Engineer: The target is a peptidyl-prolyl cis-trans isomerase from Chloroflexota: MDETSTPAPTGTVEGEDPITRSYEAAPEMSIDVARSYEAVIHLDAGDVRVELLPDEAPGYVNNFVFLAQNDFFDGLTFHRVVPGFVAQGGDPTGSGFGGPGYGLEEESNRLTFEPGVLSMAKSAAGVSGSQFFVTLGPAPHLNGDFTVFGRVTEGLELLEALGARNPETAEESGVVIQDIEIIEGGQS

The starting antibody Fv, numbered sequentially along each chain, is: VH: QVQLRESGPGLVKPSQTLSLTCTVSGDSVTSVRYRWNWIRQRPGRGLEWIGYIHGNVIKNYNPSLRSRIAISLETAKNQLSLRLSSVSAADTAIYYCARVRLYYRGGRSHFSVDFWGQGTLVTVSS VL: DIQMTQSPSSLSASVGDRVTITCRASHNISSSLNWYQQKPGKAPKLLIYAADNLQSGVPSRFSGSGSRTDFTLTISSLQPEDFAAYYCQQLNPRGSTFGQGTRLEIK

Modelled complex:
């Protein structure tokens, strides 16, 4: 049987996905909160640059850096896009149901949901370990409930240009995240 | 329109393995859009979640039953299956297969059972 | 493990009455709470999802409210066909728990 005739879900069928998409627990702290961190989300259409905020949400930043550096986001999608509100990705299944096998301890800060901020998705199970969203417009109803851990510094228009996608009904895959590169800077 | 139909033996003897099949029409059981669940209802009792399978990849089981449960997909027949080992009279119940759908509200994901099968009674008796 | 407690376990009411059924979660579940109706001999049917969203095809006399740990299902004007059992459910990515049920009887 030739495997070229039946596309398989990532990491779910015969063959081996070389990327670890499931972990037993959230990573231990390994970032230096006094250093600067930038995430570069590489899309086919270009790069989205995000300043991470380790002093505002150290656990969230640590986890995002850990997953990015282990290629967790490679080939995942923006599975949910609501124009004027959010672009959401980081689900290994692309369905809205997936995560990395763990959730995060909730962190709080005073940052507000302006356009172009990065935060983690939530469910009744708590803070997702891998599903994240970027705001595409003001979302003050999230203030105090969700936690900002990054700000887009360049390329927000690339996310604003994504077509609407509802994972509850969509038939096609979402826009692909090629990878997320982490750039460490000096002390800030 | 999606439809779910349970089938299997009406009677199972104690200590044996209960095996049920749910035939799904109108959707693919391998669709990552849905989670495929088993839920049961013992006589005179409420509903009890057994477990789910999602996209033939992710499985989660009720902790109280986990050591005895196996849920799987038969993709060629578009079927969901349940095996429950070492049954006793306490496992006598109506067994439902069920489709769970994702909803987004207030920035959060929410889940609900939007379609149920008709249910099939399994009696465990010697 | 999240426990869901419904109250009352049974209730008798007349046609036209306003009926409320409550559900309490042992942990904060935000708005991740569903309500189901089950008539005798039938499979359950979804009424309300995400605490207060009416499922398509469900009569508008049904409504849900609440958040965090305390939730209510309301039937604003009881009809004869509303004789049934009612269940709340929390459902999240890892699993699900149902309340023990409320049996609604029509006088």
């Amino acid at each position: 049987m030739d495997e070229t005739s039946t596309p398989a879900p990532t990491g779910t069928v015969e063959g081996e996905d070389p990327i670890t998409r499931s972990y037993e627990a959230a990573p231990e702290m390994s970032i230096d909160v006094a250093r600067s961190y930038e995430a570069v989300i590489h899309l086919d259409a270009g790069d989205v640059r995000v300043e991470l905020l380790p002093d505002e949400a150290p656990g969230y930043v640590n986890n995002f850096v850990f997953l990015a550096q282990n290629d967790f986001f490679d080939g995942l999608t923006f599975h949910r896009v609501v124009p004027g509100f959010v672009a959401q990705g980081g689900d290994p299944t692309g369905s809205g149901f997936g995560g990395p096998g763990y959730g995060l301890e909730e962190e709080s800060n005073r940052l507000t949901f302006e356009p172009g901020v990065l935060s983690m998705a939530k469910s009744a199970a708590g803070v997702s370990g891998s599903q994240f969203f970027v705001t595409l417009g003001p979302a003050p109803h999230l203030n105090g409930d969700f936690t900002v851990f990054g700000r887009v510094t360049e390329g927000l228009e690339l996310l604003e240009a994504l077509g609407a996608r509802n994972p509850e009904t969509a038939e096609e895959s979402g826009v692909v995240i090629q990878d997320i590169e982490i750039i460490e800077g000096g002390q800030s | 329109q999606v439809q779910l139909r349970e089938s299997g033996p009406g009677l199972v003897k104690p200590s044996q393995t209960l095996s049920l099949t749910c035939t799904v029409s109108g959707d693919s059981v391998t669709s990552v859009r849905y989670r495929w669940n088993w839920i049961r209802q013992r006589p005179g009792r409420g509903l009890e979640w057994i477990g789910y399978i999602h996209g033939n990849v992710i499985k989660n089981y009720n902790p109280s039953l986990r050591s005895r449960i196996a849920i799987s997909l038969e993709t060629a027949k578009n079927q969901l299956s349940l095996r429950l080992s070492s049954v006793s009279a306490a496992d006598t119940a109506i067994y439902y297969c069920a489709r769970v759908r994702l909803y987004y509200r207030g920035g959060r994901s929410h889940f609900s059972v939007d379609f149920w099968g008709q249910g099939t009674l399994v009696t465990v008796s010697s | 493990d999240i426990q869901m407690t419904q109250s009352p376990s049974s209730l008798s009411a007349s046609v036209g009455d306003r009926v409320t059924i409550t559900c309490r979660a042992s942990h904060n579940i935000s708005s991740s709470l569903n309500w189901y109706q089950q008539k005798p001999g039938k499979a359950p049917k979804l009424l309300i999802y995400a605490a207060d969203n009416l499922q398509s095809g469900v009569p508008s006399r049904f409504s849900g409210s609440g958040s965090r740990t305390d939730f209510t299902l309301t039937i604003s004007s009881l009809q004869p066909e509303d004789f049934a059992a009612y269940y709340c459910q929390q459902l999240n990515p890892r699993g699900s728990t149902f309340g023990q049920g409320t049996r609604l009887e029509i006088k």

Analyst: Every structure and binding outcome here is a prediction, with nothing measured.

Engineer: The first trial uses the starting design as the template. Estimate whether lysine in place of both heavy Leu102 and light Arg94 improves, impairs or maintains binding.

Analyst: It likely impairs binding severely, so the template stays. Leu102, in CDR-H3, rests against target Gly96 and Phe97, while Arg94, in CDR-L3, only grazes target Ala125. The variant has no reliable pose. A charge may suit the leucine's nonpolar site poorly, but the two effects can't be separated.

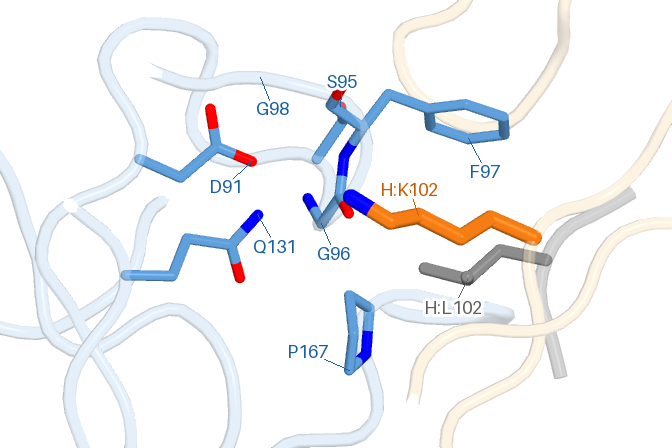
Lysine in place of heavy Leu102, overlaid on the template pose near target Gly96 and Phe97, with the old side chain gray, the new one orange and target residues blue. Throughout, dashed lines are the polar contacts of just the one model drawn; the discussion ignores those that don't recur across predictions.

Engineer: True or false: proline in place of heavy Val57, with tyrosine in place of heavy Phe111, would cost some binding.

Analyst: True, much of the predicted binding is lost. Val57, in CDR-H2, has no stable target contact, while Phe111, in CDR-H3, lies against target Phe97. No dependable pose emerges. Proline might distort its loop, or tyrosine's hydroxyl might fit badly.

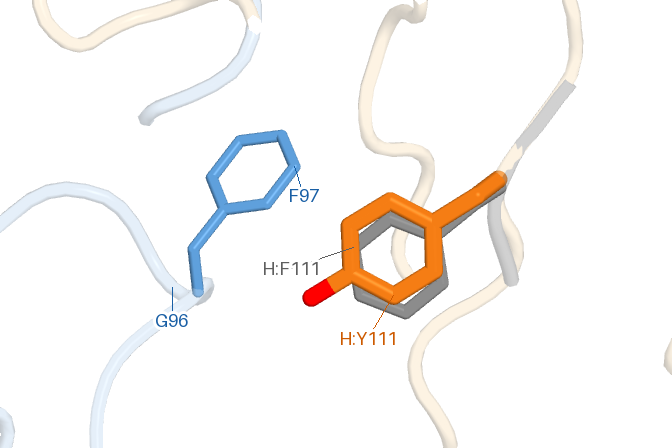
Tyrosine in place of heavy Phe111, overlaid on the template pose near target Gly96 and Phe97.

Engineer: Does binding survive aspartate in place of heavy Gly106 intact?

Analyst: Yes, and it is predicted to improve. The CDR-H3 glycine has no lasting contact, whereas aspartate reaches target His141, a plausible polar partner. That seems to outweigh heavy Arg33 losing its packing against target Thr169. This becomes the template.

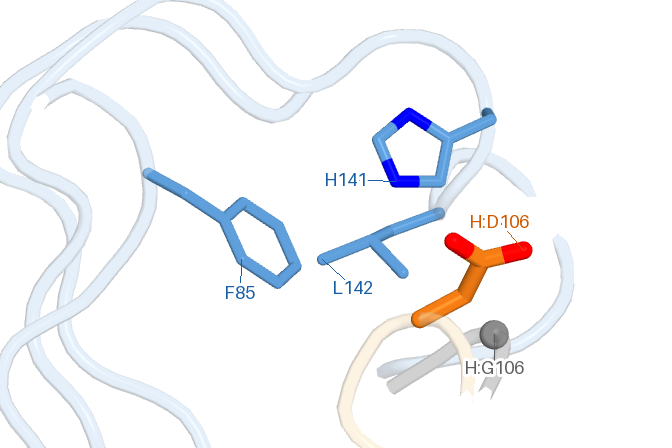
Aspartate in place of heavy Gly106, near target Phe85, His141 and Leu142.

Engineer: Is it true that phenylalanine in place of heavy Leu102, with glutamate in place of heavy Tyr104, would leave binding unaffected?

Analyst: No, predicted binding drops steeply. In the template, Leu102 meets target Gly96 and Phe97, and Tyr104 leans on target Arg80 and Pro167. The variant cannot be placed with confidence. Extra bulk at 102 or the missing ring at 104 could be responsible.

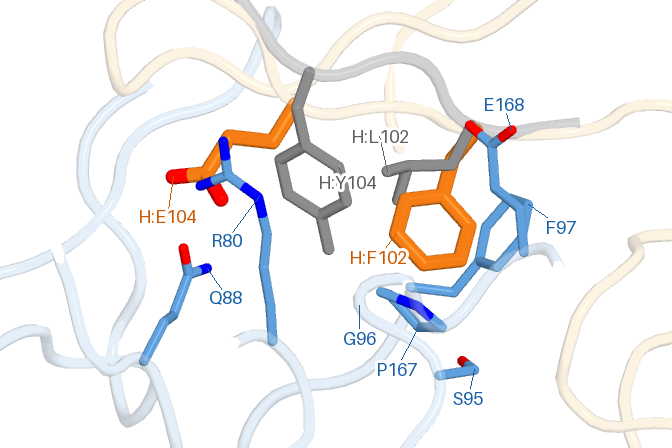
Phenylalanine and glutamate in place of heavy Leu102 and Tyr104, overlaid on the template pose near target Arg80, Phe97 and Pro167.

Engineer: Does tyrosine in place of heavy His54 weaken the interaction?

Analyst: Yes, it greatly weakens the modelled interaction. His54, in CDR-H2, nestles against target Thr93 and Phe97. With tyrosine there is no trustworthy pose, perhaps because the longer side chain doesn't fit.

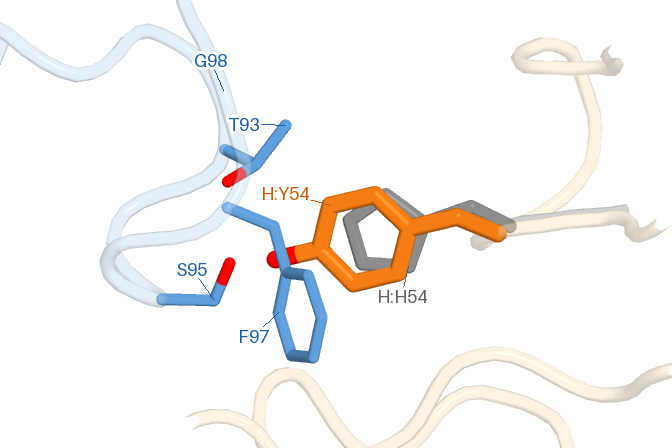
Tyrosine in place of heavy His54, overlaid on the template pose near target Thr93, Ser95 and Phe97.

Engineer: Is phenylalanine in place of both heavy Tyr103 and heavy Arg108 harmful or helpful to the complex?

Analyst: Helpful, by prediction, and both substitutions join the template. In CDR-H3, Arg108 forms a salt bridge with target Asp145 but sits near the like charge of target Lys122. Phe108 gives up the bridge and lies along target Lys122, Ser123 and Ala124, plausibly relieving repulsion. Position 103 goes from no steady contact to brushing target Glu168, and heavy Arg35 gains a hydrogen bond to the backbone of target Phe97. Neither substitution can take sole credit.

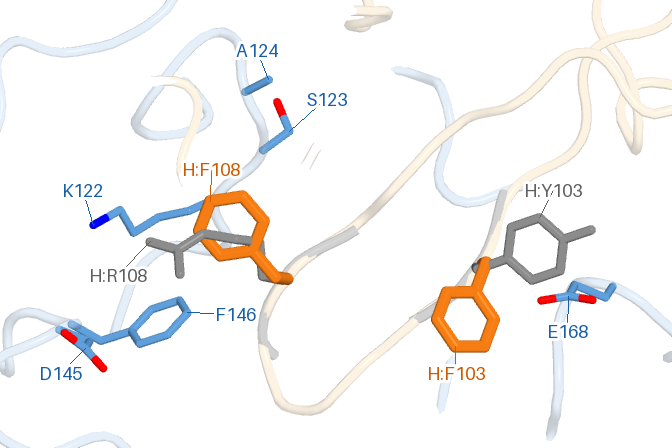
Phenylalanine in place of heavy Tyr103 and Arg108, near target Lys122, Ser123, Ala124 and Glu168.

Engineer: Estimate whether glycine in place of heavy Val100, with tyrosine in place of heavy Phe108, improves, impairs or maintains binding.

Analyst: It likely impairs binding. Tyr108 adds hydrogen bonds to target Lys122 and Asp145 but leaves Ala124, and glycine loses the valine's contact with target Phe97. Heavy Val32, Arg35 and Asp106 also lose hydrogen bonds, so local gains may come at the wider interface's expense.

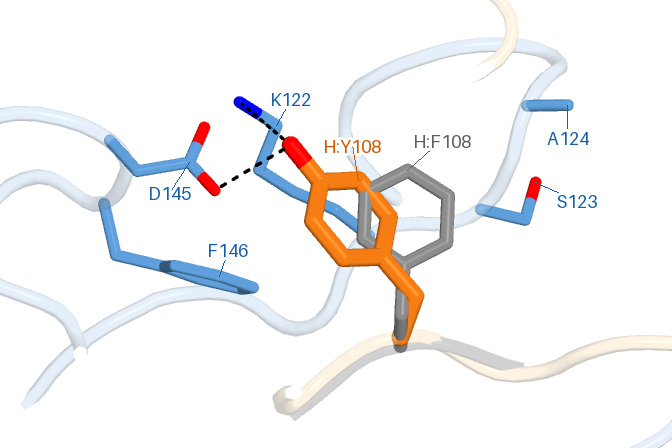
Tyrosine in place of heavy Phe108, near target Lys122, Ala124, Asp145 and Phe146.

Engineer: True or false: asparagine in place of heavy Arg33 would cost some binding.

Analyst: True, predicted binding falls. This CDR-H1 arginine hydrogen-bonds to the backbone of target Glu168 and Ala170 and rests on Thr169. Asparagine still touches Glu168 but bonds to the Pro167 backbone instead. Arginine's reach and positive charge probably suit this acidic loop better.

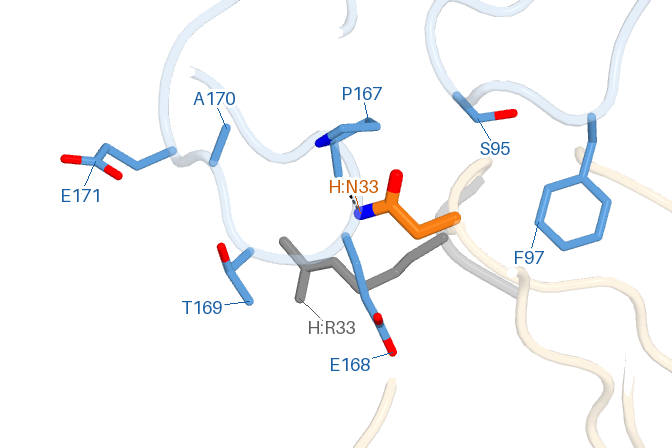
Asparagine in place of heavy Arg33, beside target Pro167 through Glu171.

Engineer: Does binding survive glutamate in place of heavy Arg101 intact?

Analyst: No, it is predicted to weaken drastically, and the pose becomes uncertain. Arg101, in CDR-H3, forms a salt bridge with target Glu168. Reversing the charge presumably turns attraction into repulsion.

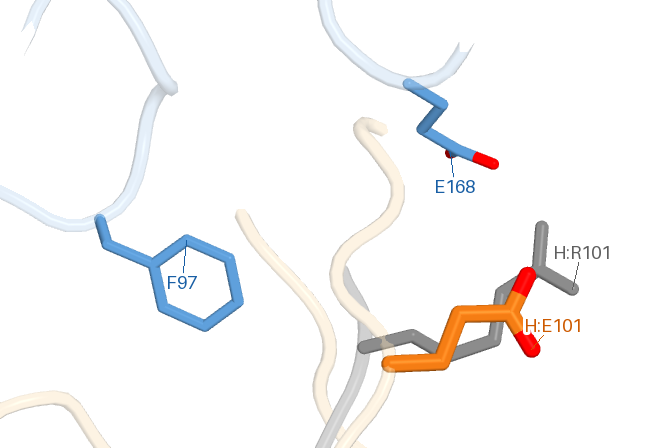
Glutamate in place of heavy Arg101, overlaid on the template pose near target Phe97 and Glu168.

Engineer: Is it true that phenylalanine in place of heavy Arg35, with threonine in place of heavy His54, would leave binding unaffected?

Analyst: No, computed binding drops sharply. Both new residues touch target Phe97, but Arg35's hydrogen bond to its backbone goes, as does His54's contact with target Thr93. Heavy Val100 and Leu102 also lose Phe97, while light Pro93 picks it up. The pair seems to disturb the fit around that ring.

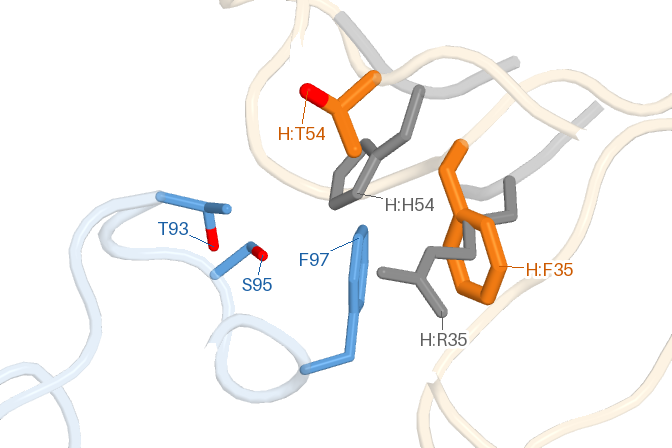
Phenylalanine and threonine in place of heavy Arg35 and His54, near target Thr93, Ser95 and Phe97.

Engineer: Does threonine in place of heavy Phe108 weaken the interaction?

Analyst: Yes, the predicted interaction weakens. Threonine keeps target Lys122 and Ser123 but loses Ala124, suggesting that a broad ring covers this stretch better than a short polar group.

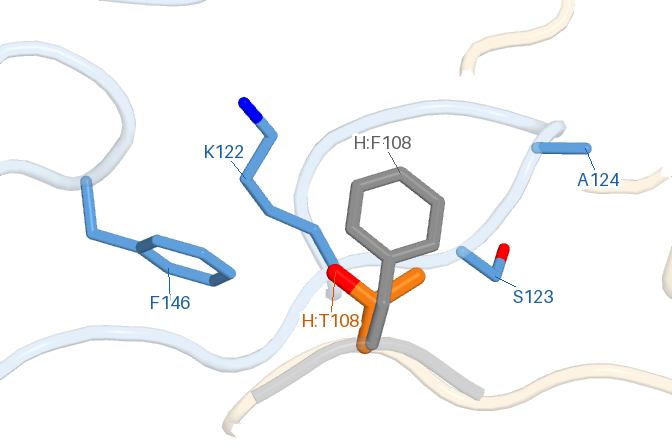
Threonine in place of heavy Phe108, near target Lys122, Ser123 and Ala124.

Engineer: Is serine in place of heavy Arg35 harmful or helpful?

Analyst: Helpful in the predictions, so it enters the template. This CDR-H1 serine still touches target Phe97, though without arginine's hydrogen bond. Heavy Val100 loses Phe97 and light Pro93 loses target Ser123, but light Arg94 and heavy Arg33 gain hydrogen bonds to the backbones of target Tyr102 and Thr169, respectively. A smaller side chain may let the surrounding loops settle better.

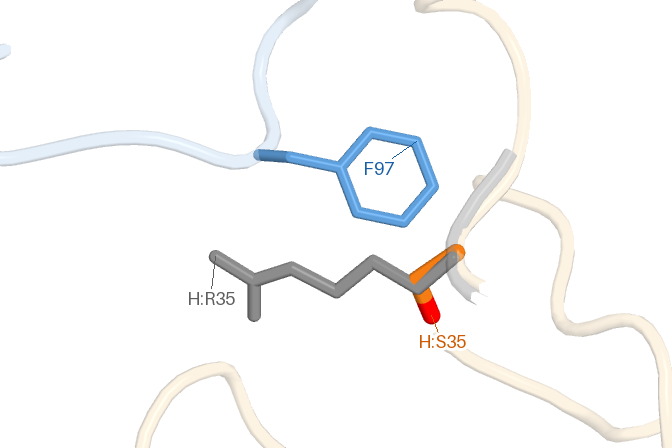
Serine in place of heavy Arg35, beside target Phe97.

Engineer: Estimate whether threonine in place of heavy Ser35 improves, impairs or maintains binding.

Analyst: It likely impairs binding. Both residues touch target Phe97, but with threonine, light Arg94 loses its hydrogen bond and packing with target Tyr102. Even one added methyl group may shift the fit.

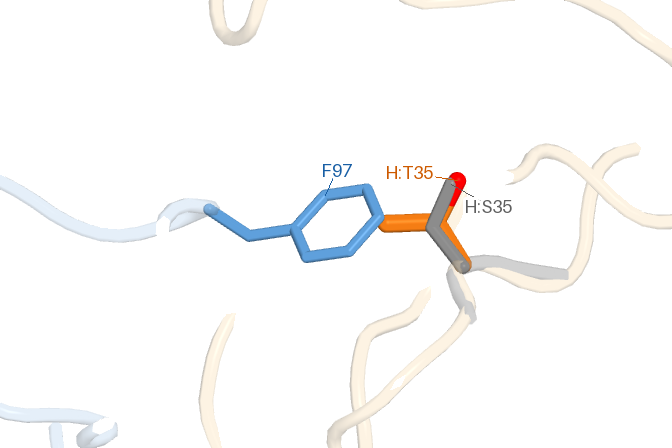
Threonine in place of heavy Ser35, beside target Phe97.

Engineer: True or false: leucine in place of heavy Tyr34, with tryptophan in place of heavy Tyr104, would cost some binding.

Analyst: True, modelled binding declines. Either residue at 34, in CDR-H1, only skims target Phe97. Tryptophan keeps target Arg80 and reaches Gln88 and Gly96, but gives up the tyrosine's contact with Pro167 and hydrogen bond to His79. The bonds gained with Ser35 disappear too. The larger ring may be at fault, though it isn't tried alone.

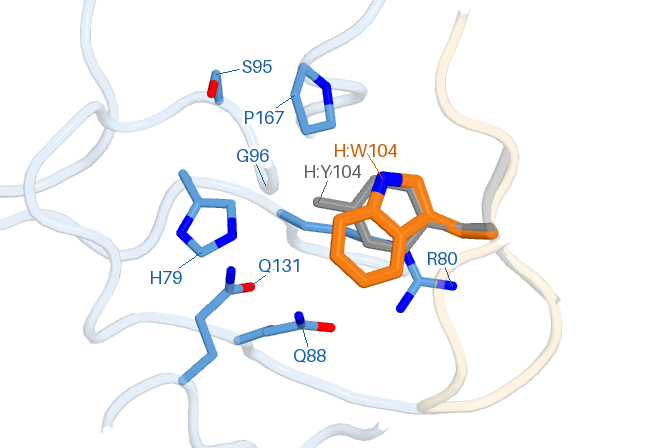
Tryptophan in place of heavy Tyr104, near target His79, Arg80, Gln88 and Pro167.

Engineer: Does binding survive leucine in place of both heavy Tyr34 and light Arg94 intact?

Analyst: No, it is predicted to weaken greatly. Position 34 again hardly meets target Phe97. Light Leu94 keeps target Ala125 but loses Tyr102, and its side chain cannot replace arginine's hydrogen bond. Heavy Val32 stops packing against target Ser95, as in the previous trial, so the shared Leu34 may contribute.

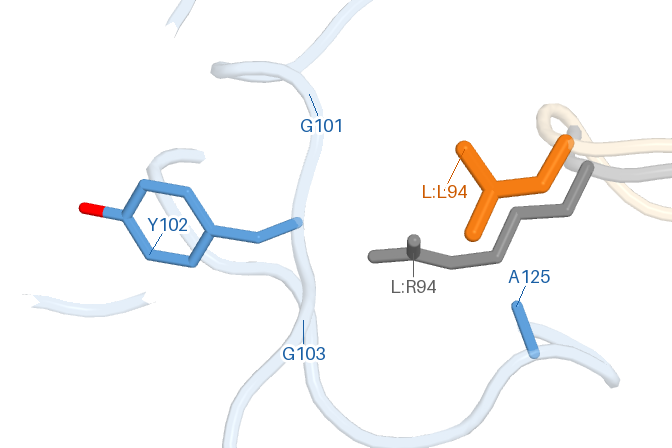
Leucine in place of light Arg94, near target Tyr102 and Ala125.

Engineer: Which design is best overall?

Analyst: The current template, with heavy Ser35, Phe103, Asp106 and Phe108, is predicted to bind far better than the start, with a confidently modelled interface. Its sequence is: VH: QVQLRESGPGLVKPSQTLSLTCTVSGDSVTSVRYSWNWIRQRPGRGLEWIGYIHGNVIKNYNPSLRSRIAISLETAKNQLSLRLSSVSAADTAIYYCARVRLFYRDGFSHFSVDFWGQGTLVTVSS VL: DIQMTQSPSSLSASVGDRVTITCRASHNISSSLNWYQQKPGKAPKLLIYAADNLQSGVPSRFSGSGSRTDFTLTISSLQPEDFAAYYCQQLNPRGSTFGQGTRLEIK

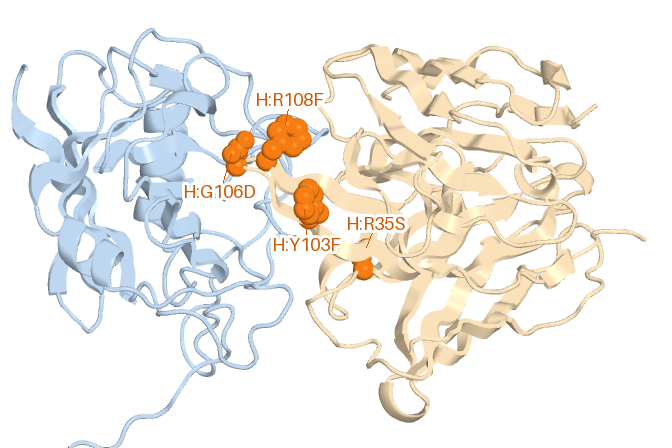
The whole final complex, with the target pale blue, the binder pale orange and side chains that differ from the start as orange spheres.

Engineer: What does this target want from a binder?

Analyst: The predictions favor a snug fit around target Phe97, from heavy His54, nonpolar Leu102 and Phe111, and a small serine at 35. They favor heavy Phe108 along target Lys122 to Ala124, and heavy Asp106 hydrogen-bonding to target His141. Arginines at heavy 33 and 101 suit the acidic loop around target Glu168. Heavy Tyr104 offers a ring to target Arg80 and Pro167 and a hydrogen bond to His79, while light Arg94 reaches the backbone of target Tyr102.

They disfavor negative charge at heavy 101, tyrosine at 54, threonine at 35 or 108, and asparagine at 33. The case for keeping heavy Leu102, Tyr104, Phe111 and light Arg94 is less certain, since each changes only alongside another residue.